# A nanobody against ThiS

The target is the thiamine biosynthesis protein ThiS from Synergistota.

Target sequence: MIRLKIRPEYADLYGVDESSVLMPSAGETIRDYVVRSGIGKEENILPVVNNRTKPWNYSFSEGDVLEIYPMAASG

Starting nanobody, numbered sequentially: QVQLQESGGGLVQAGGSLRLSCAASGNISGISRTGWYRQAPGKEREFVAGIGSGSTRYADSVKGRFTISRDNAKNTVYLQMNSLKPEDTAVYYCAANDSVERDPYWGQGTQVTVSS

In silico complex, binder last:
Amino acid sequence: MIRLKIRPEYADLYGVDESSVLMPSAGETIRDYVVRSGIGKEENILPVVNNRTKPWNYSFSEGDVLEIYPMAASG
Amino acid sequence: QVQLQESGGGLVQAGGSLRLSCAASGNISGISRTGWYRQAPGKEREFVAGIGSGSTRYADSVKGRFTISRDNAKNTVYLQMNSLKPEDTAVYYCAANDSVERDPYWGQGTQVTVSS
């Protein structure tokens, strides 16, 4: 199971939370997840996996914790 | 590919000021969005401030005290921290996410300690 944590600052800014988006799956990349999930645009997201940033083509492993932070205000 | 280096942290008295810098190097074309984040001991990392194309945003806890700015000529983003409180004590990280094809990056952090 992949755990998803959407940081409150991101949730407030974009009007989403963990209950309003699709969940990530093991073997899926971060980019593919973001495209399908309803979580927002790649350019507005700082993804953090297990307290580290990962490339967008990183594939989730079982037990990963994905955190979603805002990068900046909308442009 | 892109490297971010934070600097400017240190020990300061409550009410004081510090300016943090986030300098980008490497293949930096197109970096336009940068954020500051912080993590106090035993707490989760939180968003502090962000700067994008023509816009800025601040966490409620720092509004009116912190100012984020950019110097494009130096590829550097600054966080001016005024009226510092002991609650601002944390490791401060910068991170950038620019263009769809670039991976996100964050630095190793700089310690800010505010003594009462």

Every structure and effect on binding described here comes from computation, not experiment.

## The CDR loops against ThiS

The first design makes R33L in CDR1, and is predicted to bind far more weakly than the start. The arginine lies against target A72, whereas the leucine variant cannot be placed reliably. That contact alone does not explain so large a loss.

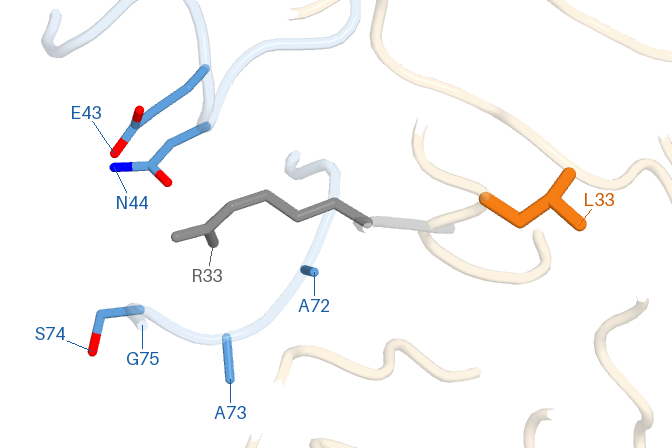
R33L is overlaid on the starting pose, with the old side chain gray, the new one orange and target residues, including E43, N44 and A72, blue. In every panel, a dashed line is a polar contact in that particular model; the description keeps to bonds found in a majority of the models.

Combining G50S and S55L in CDR2 with D103H and Y105R in CDR3 gives a poorer predicted binder than the start. Originally, binder S55 and D103 hydrogen-bond to the backbones of target S74 and W56, respectively. Disrupting those bonds could be costly, but the variant's pose is uncertain and no mutation is isolated.

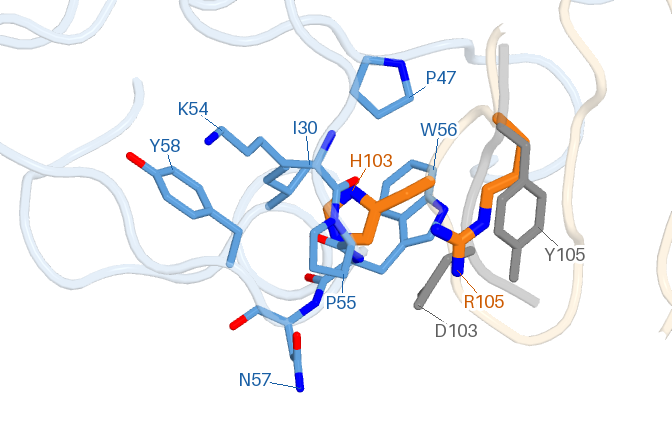
D103H and Y105R are overlaid on the starting pose near target K54, P55 and W56.

With G52S and R57L in CDR2 and N97Y and E101R in CDR3, the modelled interaction gets stronger, and this design becomes the current lead. Binder N97 bonds to the backbone of target E42 and I45; the larger tyrosine bonds to E42 and lies across E42, E43 and M71. The other new side chains make little or no contact, but the binder's unchanged R102 gains a salt bridge to target E42 and a backbone hydrogen bond to target R31. CDR3 may be better seated, though the credit belongs to the whole set.

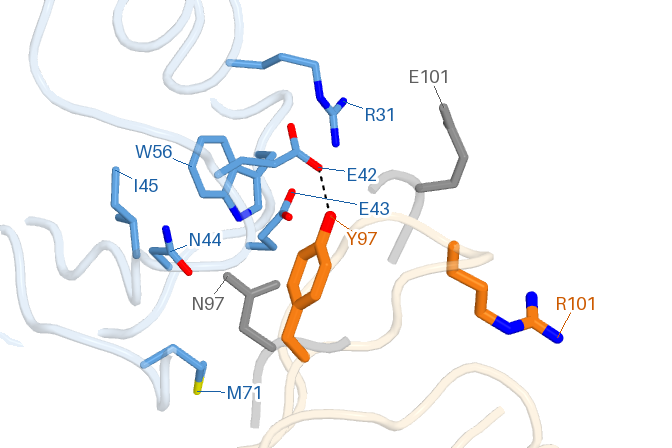
N97Y and E101R are shown with target R31, E42, E43 and M71.

P104G, in CDR3, is predicted to bind far more tightly and is carried forward. Proline rests on target L46 and W56, while glycine only grazes W56. Although a few other contacts go too, binder Y97 now reaches target W56, L57 meets target A72, and F47 gains a backbone hydrogen bond to target E9. Removing the rigid ring probably lets neighboring residues settle into place.

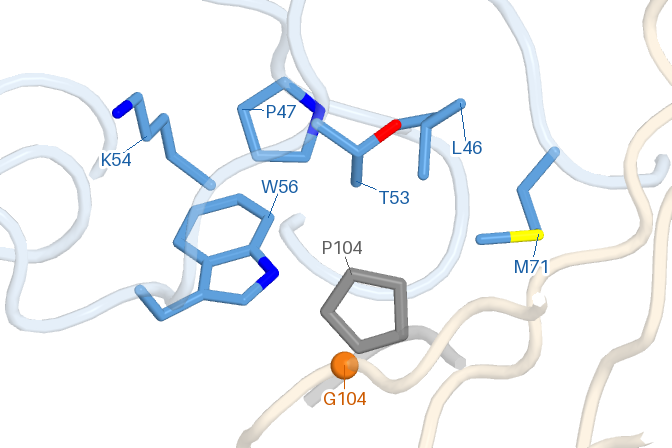
P104G is shown beside target L46 and W56.

## Around target E43, M71 and A72

G50S alone, in CDR2, makes the modelled interaction weaker than the current lead's. Serine presses against target M71 and A72, which glycine only brushes. However, binder R33 trades its salt bridge with target E43 for a backbone hydrogen bond, and binder R45 loses its bonds to target N51 and T53. Even a small side chain here seems to shift the nanobody.

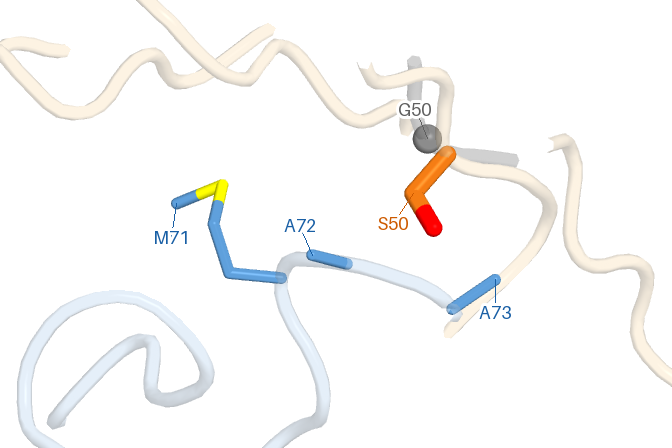
G50S is shown with target M71, A72 and A73.

R33N gives a better predicted binder and joins the current lead. At this stage the arginine contacts target M71 and forms a salt bridge with E43. Asparagine instead bonds to the E43 backbone and fits against both M71 and A72. A compact amide apparently suits this spot better than a long, charged side chain.

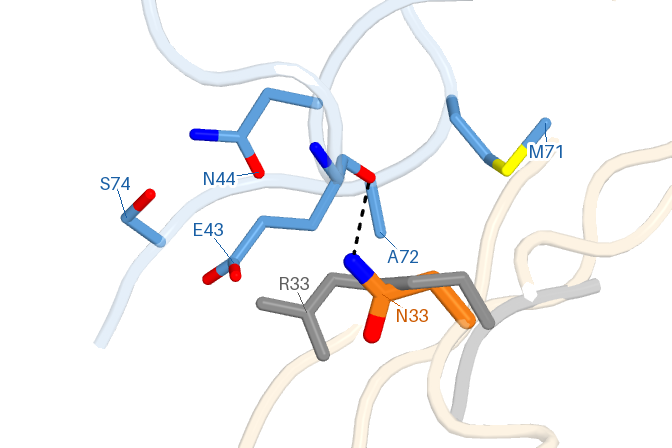
R33N is shown among target E43, N44, M71 and A72.

A design with N33I and G35I in CDR1 and R102F and D103Y in CDR3 is predicted to bind much more weakly. No dependable pose emerges. The mutations remove the side chains that bond to target E43, E42 and W56, and add bulk near target M71; any of these changes could contribute.

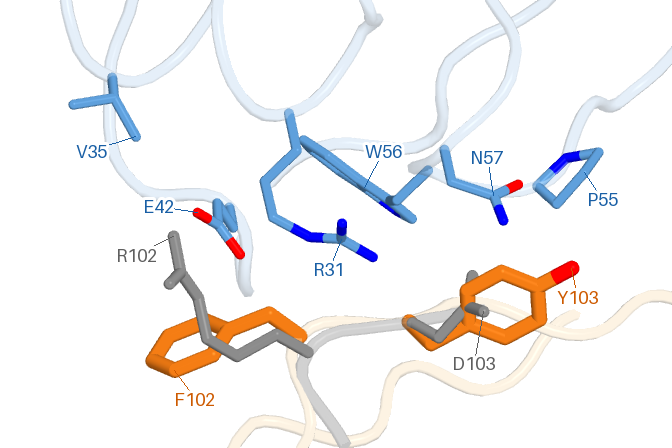
R102F and D103Y are overlaid on the current lead's pose near target R31, E42 and W56.

After I51Y in CDR2, the modelled interaction gets weaker. Both side chains only skim target M71 and A72, so the ring adds no real packing. Meanwhile binder S55 loses its bond to the backbone of target A73, suggesting that the bulk disturbs the loop.

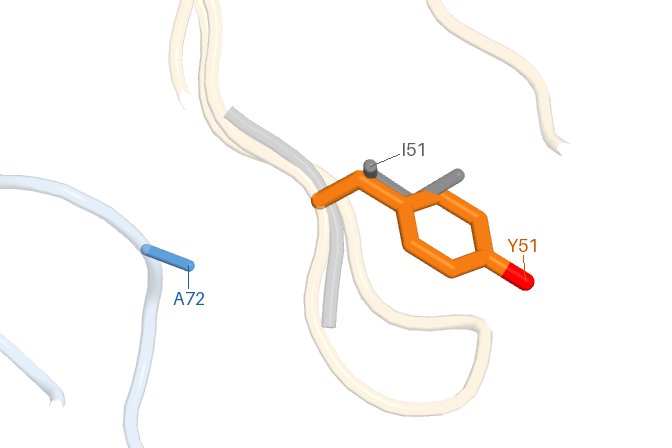
I51Y is shown with target A72.

Introducing I31L and R102Y along with the reversions N33R and L57R yields a far poorer predicted binder. Binder position 31 has no lasting contact either way, and the restored arginines still meet the target, R33 pairing with E43. Tyrosine at binder position 102 keeps the backbone bond to target R31 but loses the packing there and the salt bridge to E42. Its neighbor D103 also lets go of target W56. A loosened CDR3 is a plausible cause, though undoing R33N may contribute.

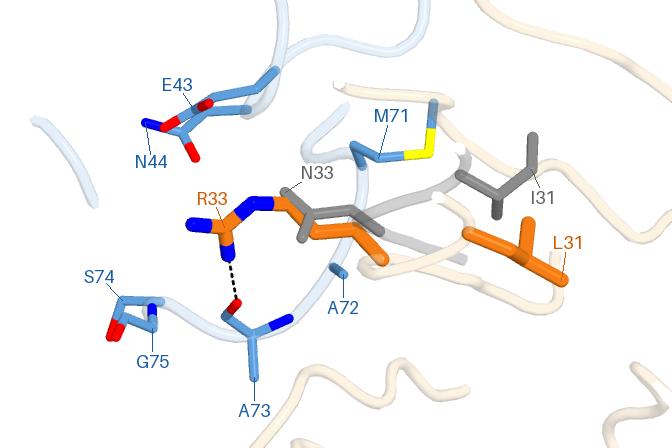
N33R and I31L are shown with target E43, M71 and A72.

## CDR3, CDR2 and the surface from target W56 to A73

Restoring proline with G104P makes the modelled interaction much weaker. The ring regains its packing against target L46 and W56, and target P55 now meets binder D103 instead of W106. This mirrors the earlier swap and suggests that backbone freedom, or simply room, is worth more here than direct contact.

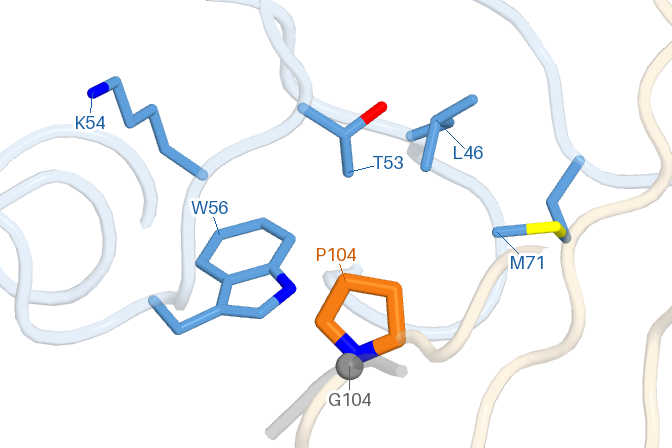
G104P is shown beside target L46, T53 and W56.

R101H, in CDR3, leaves predicted binding essentially unchanged, and the current lead keeps arginine. Either residue makes only glancing contact with target R31, consistent with a position at the rim of the interface.

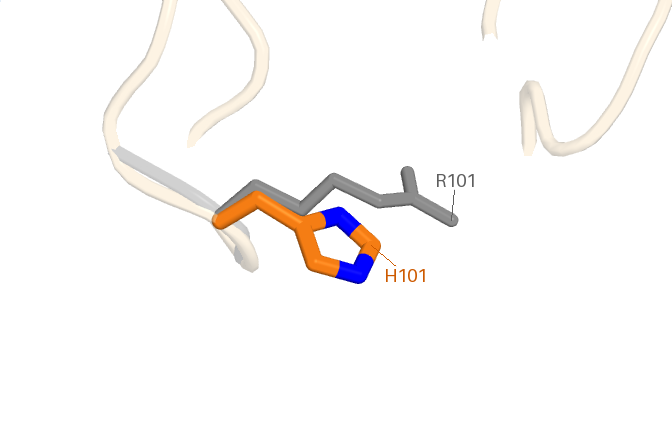
R101H is shown with no target residue near enough to draw.

Together, N33E, I51Y, L57D and A96V, spread over all three loops, give a much poorer predicted binder. The model finds no convincing placement. Glutamate would put a negative charge near target E43, and aspartate would replace leucine's nonpolar contact with target L13 and A72. Both look unfavorable, but I51Y is already costly alone, so the blame cannot be apportioned.

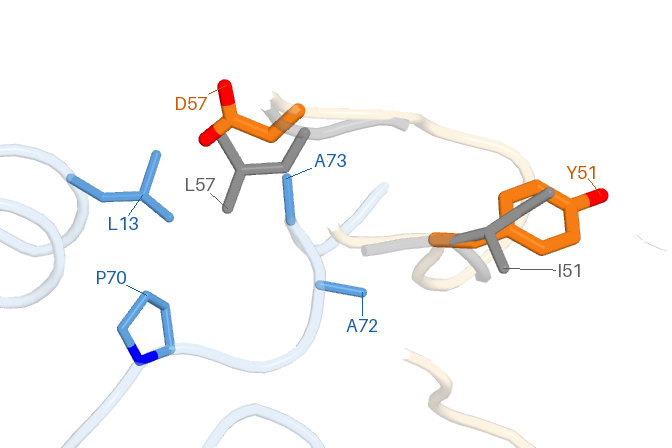
L57D and I51Y are overlaid on the current lead's pose near target L13, P70 and A72.

The Y97L design is predicted to bind far more weakly. Tyrosine spans target E42, E43 and W56 and hydrogen-bonds to E42, whereas leucine contacts only M71. Binder R102 and R45 also lose their hydrogen bonds to target R31 and T53, respectively. The shorter, branched side chain seems unable to cover the same surface.

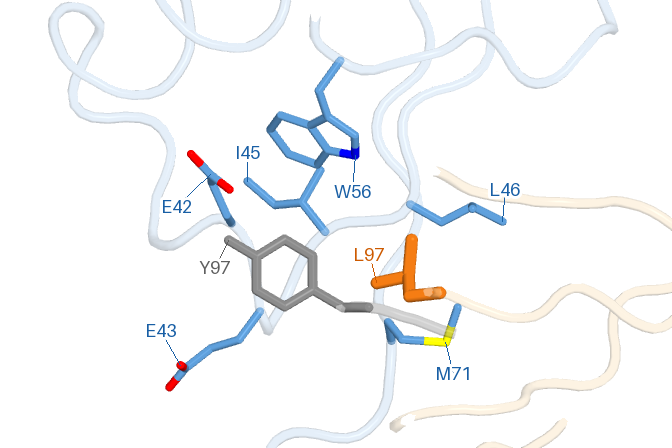
Y97L is shown with target E42, E43, W56 and M71.

With S55A in CDR2, the modelled interaction stays about the same, and serine is retained. Alanine cannot make serine's hydrogen bond to the backbone of target A73, so that bond appears dispensable. Its loss is therefore unlikely to explain the I51Y result by itself.

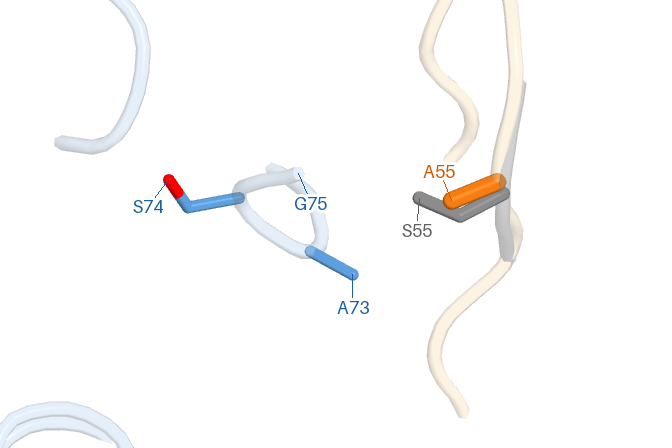
S55A is shown near target A73, S74 and G75.

Putting G50P in CDR2 together with A95L, Y97L and D103N in CDR3 weakens the modelled interaction greatly. The variant has no trustworthy pose. Y97L is damaging enough alone that little can be concluded about the rest, although proline near target M71 and added bulk against target L46 could both cause crowding.

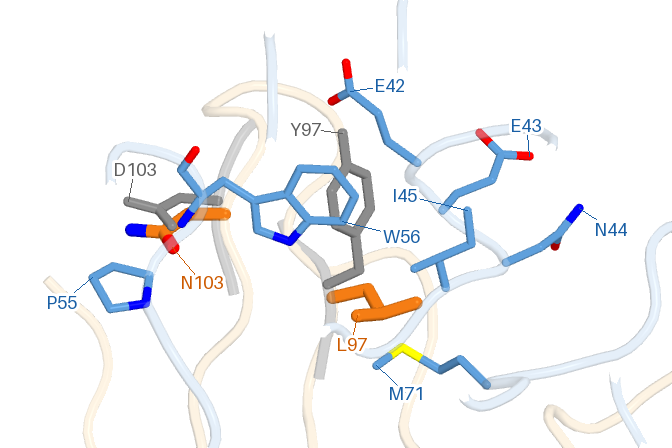
Y97L and D103N are overlaid on the current lead's pose near target E42, E43 and W56.

Y97F is predicted to bind about as tightly as the current lead, which keeps tyrosine. Phenylalanine gives up the hydrogen bond to target E42 but still lies across E42, E43 and W56. Set beside Y97L, this points to the aromatic ring, rather than the hydroxyl, as the useful feature.

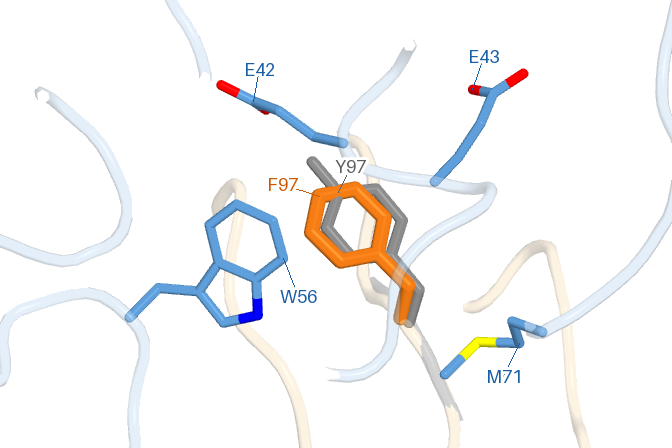
Y97F is shown with target E42, E43 and W56.

## The whole interface

The best design carries R33N, G52S, R57L, N97Y, E101R and P104G. Its interface is modelled with confidence, and it is predicted to bind far more tightly than the start.

Final sequence: QVQLQESGGGLVQAGGSLRLSCAASGNISGISNTGWYRQAPGKEREFVAGISSGSTLYADSVKGRFTISRDNAKNTVYLQMNSLKPEDTAVYYCAAYDSVRRDGYWGQGTQVTVSS

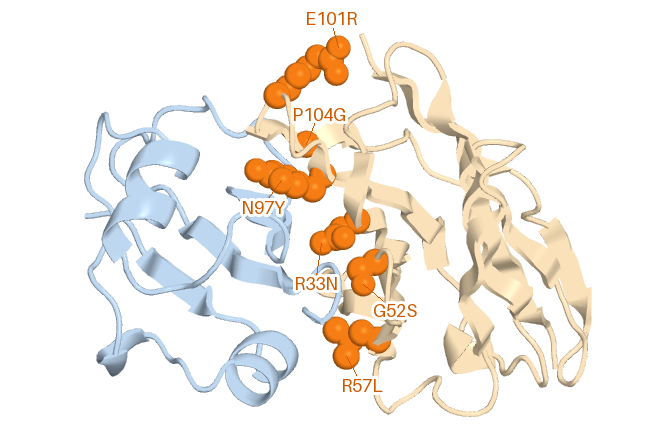
The final complex shows the target in pale blue, the binder in pale orange and the side chains changed from the start as orange spheres.

The predictions most clearly favor three binder features: glycine over proline at 104, an aromatic ring at 97 across target E42, E43 and W56, and a compact, neutral polar residue at 33 that can bond to the target's E43 backbone.

With less certainty, since these positions change only in combinations, they favor leucine at 57 against target L13 and A72, arginine at 102 paired with target E42, and aspartate at 103 bonded to the target's W56 backbone. Binder framework residues Y37, E44, R45, F47 and W106 supply further aromatic and polar contacts, but are never varied.

The models tolerate histidine at binder position 101 and alanine at 55. They argue against leucine at 33 or 97, a side chain at 50 and a bulky ring at 51.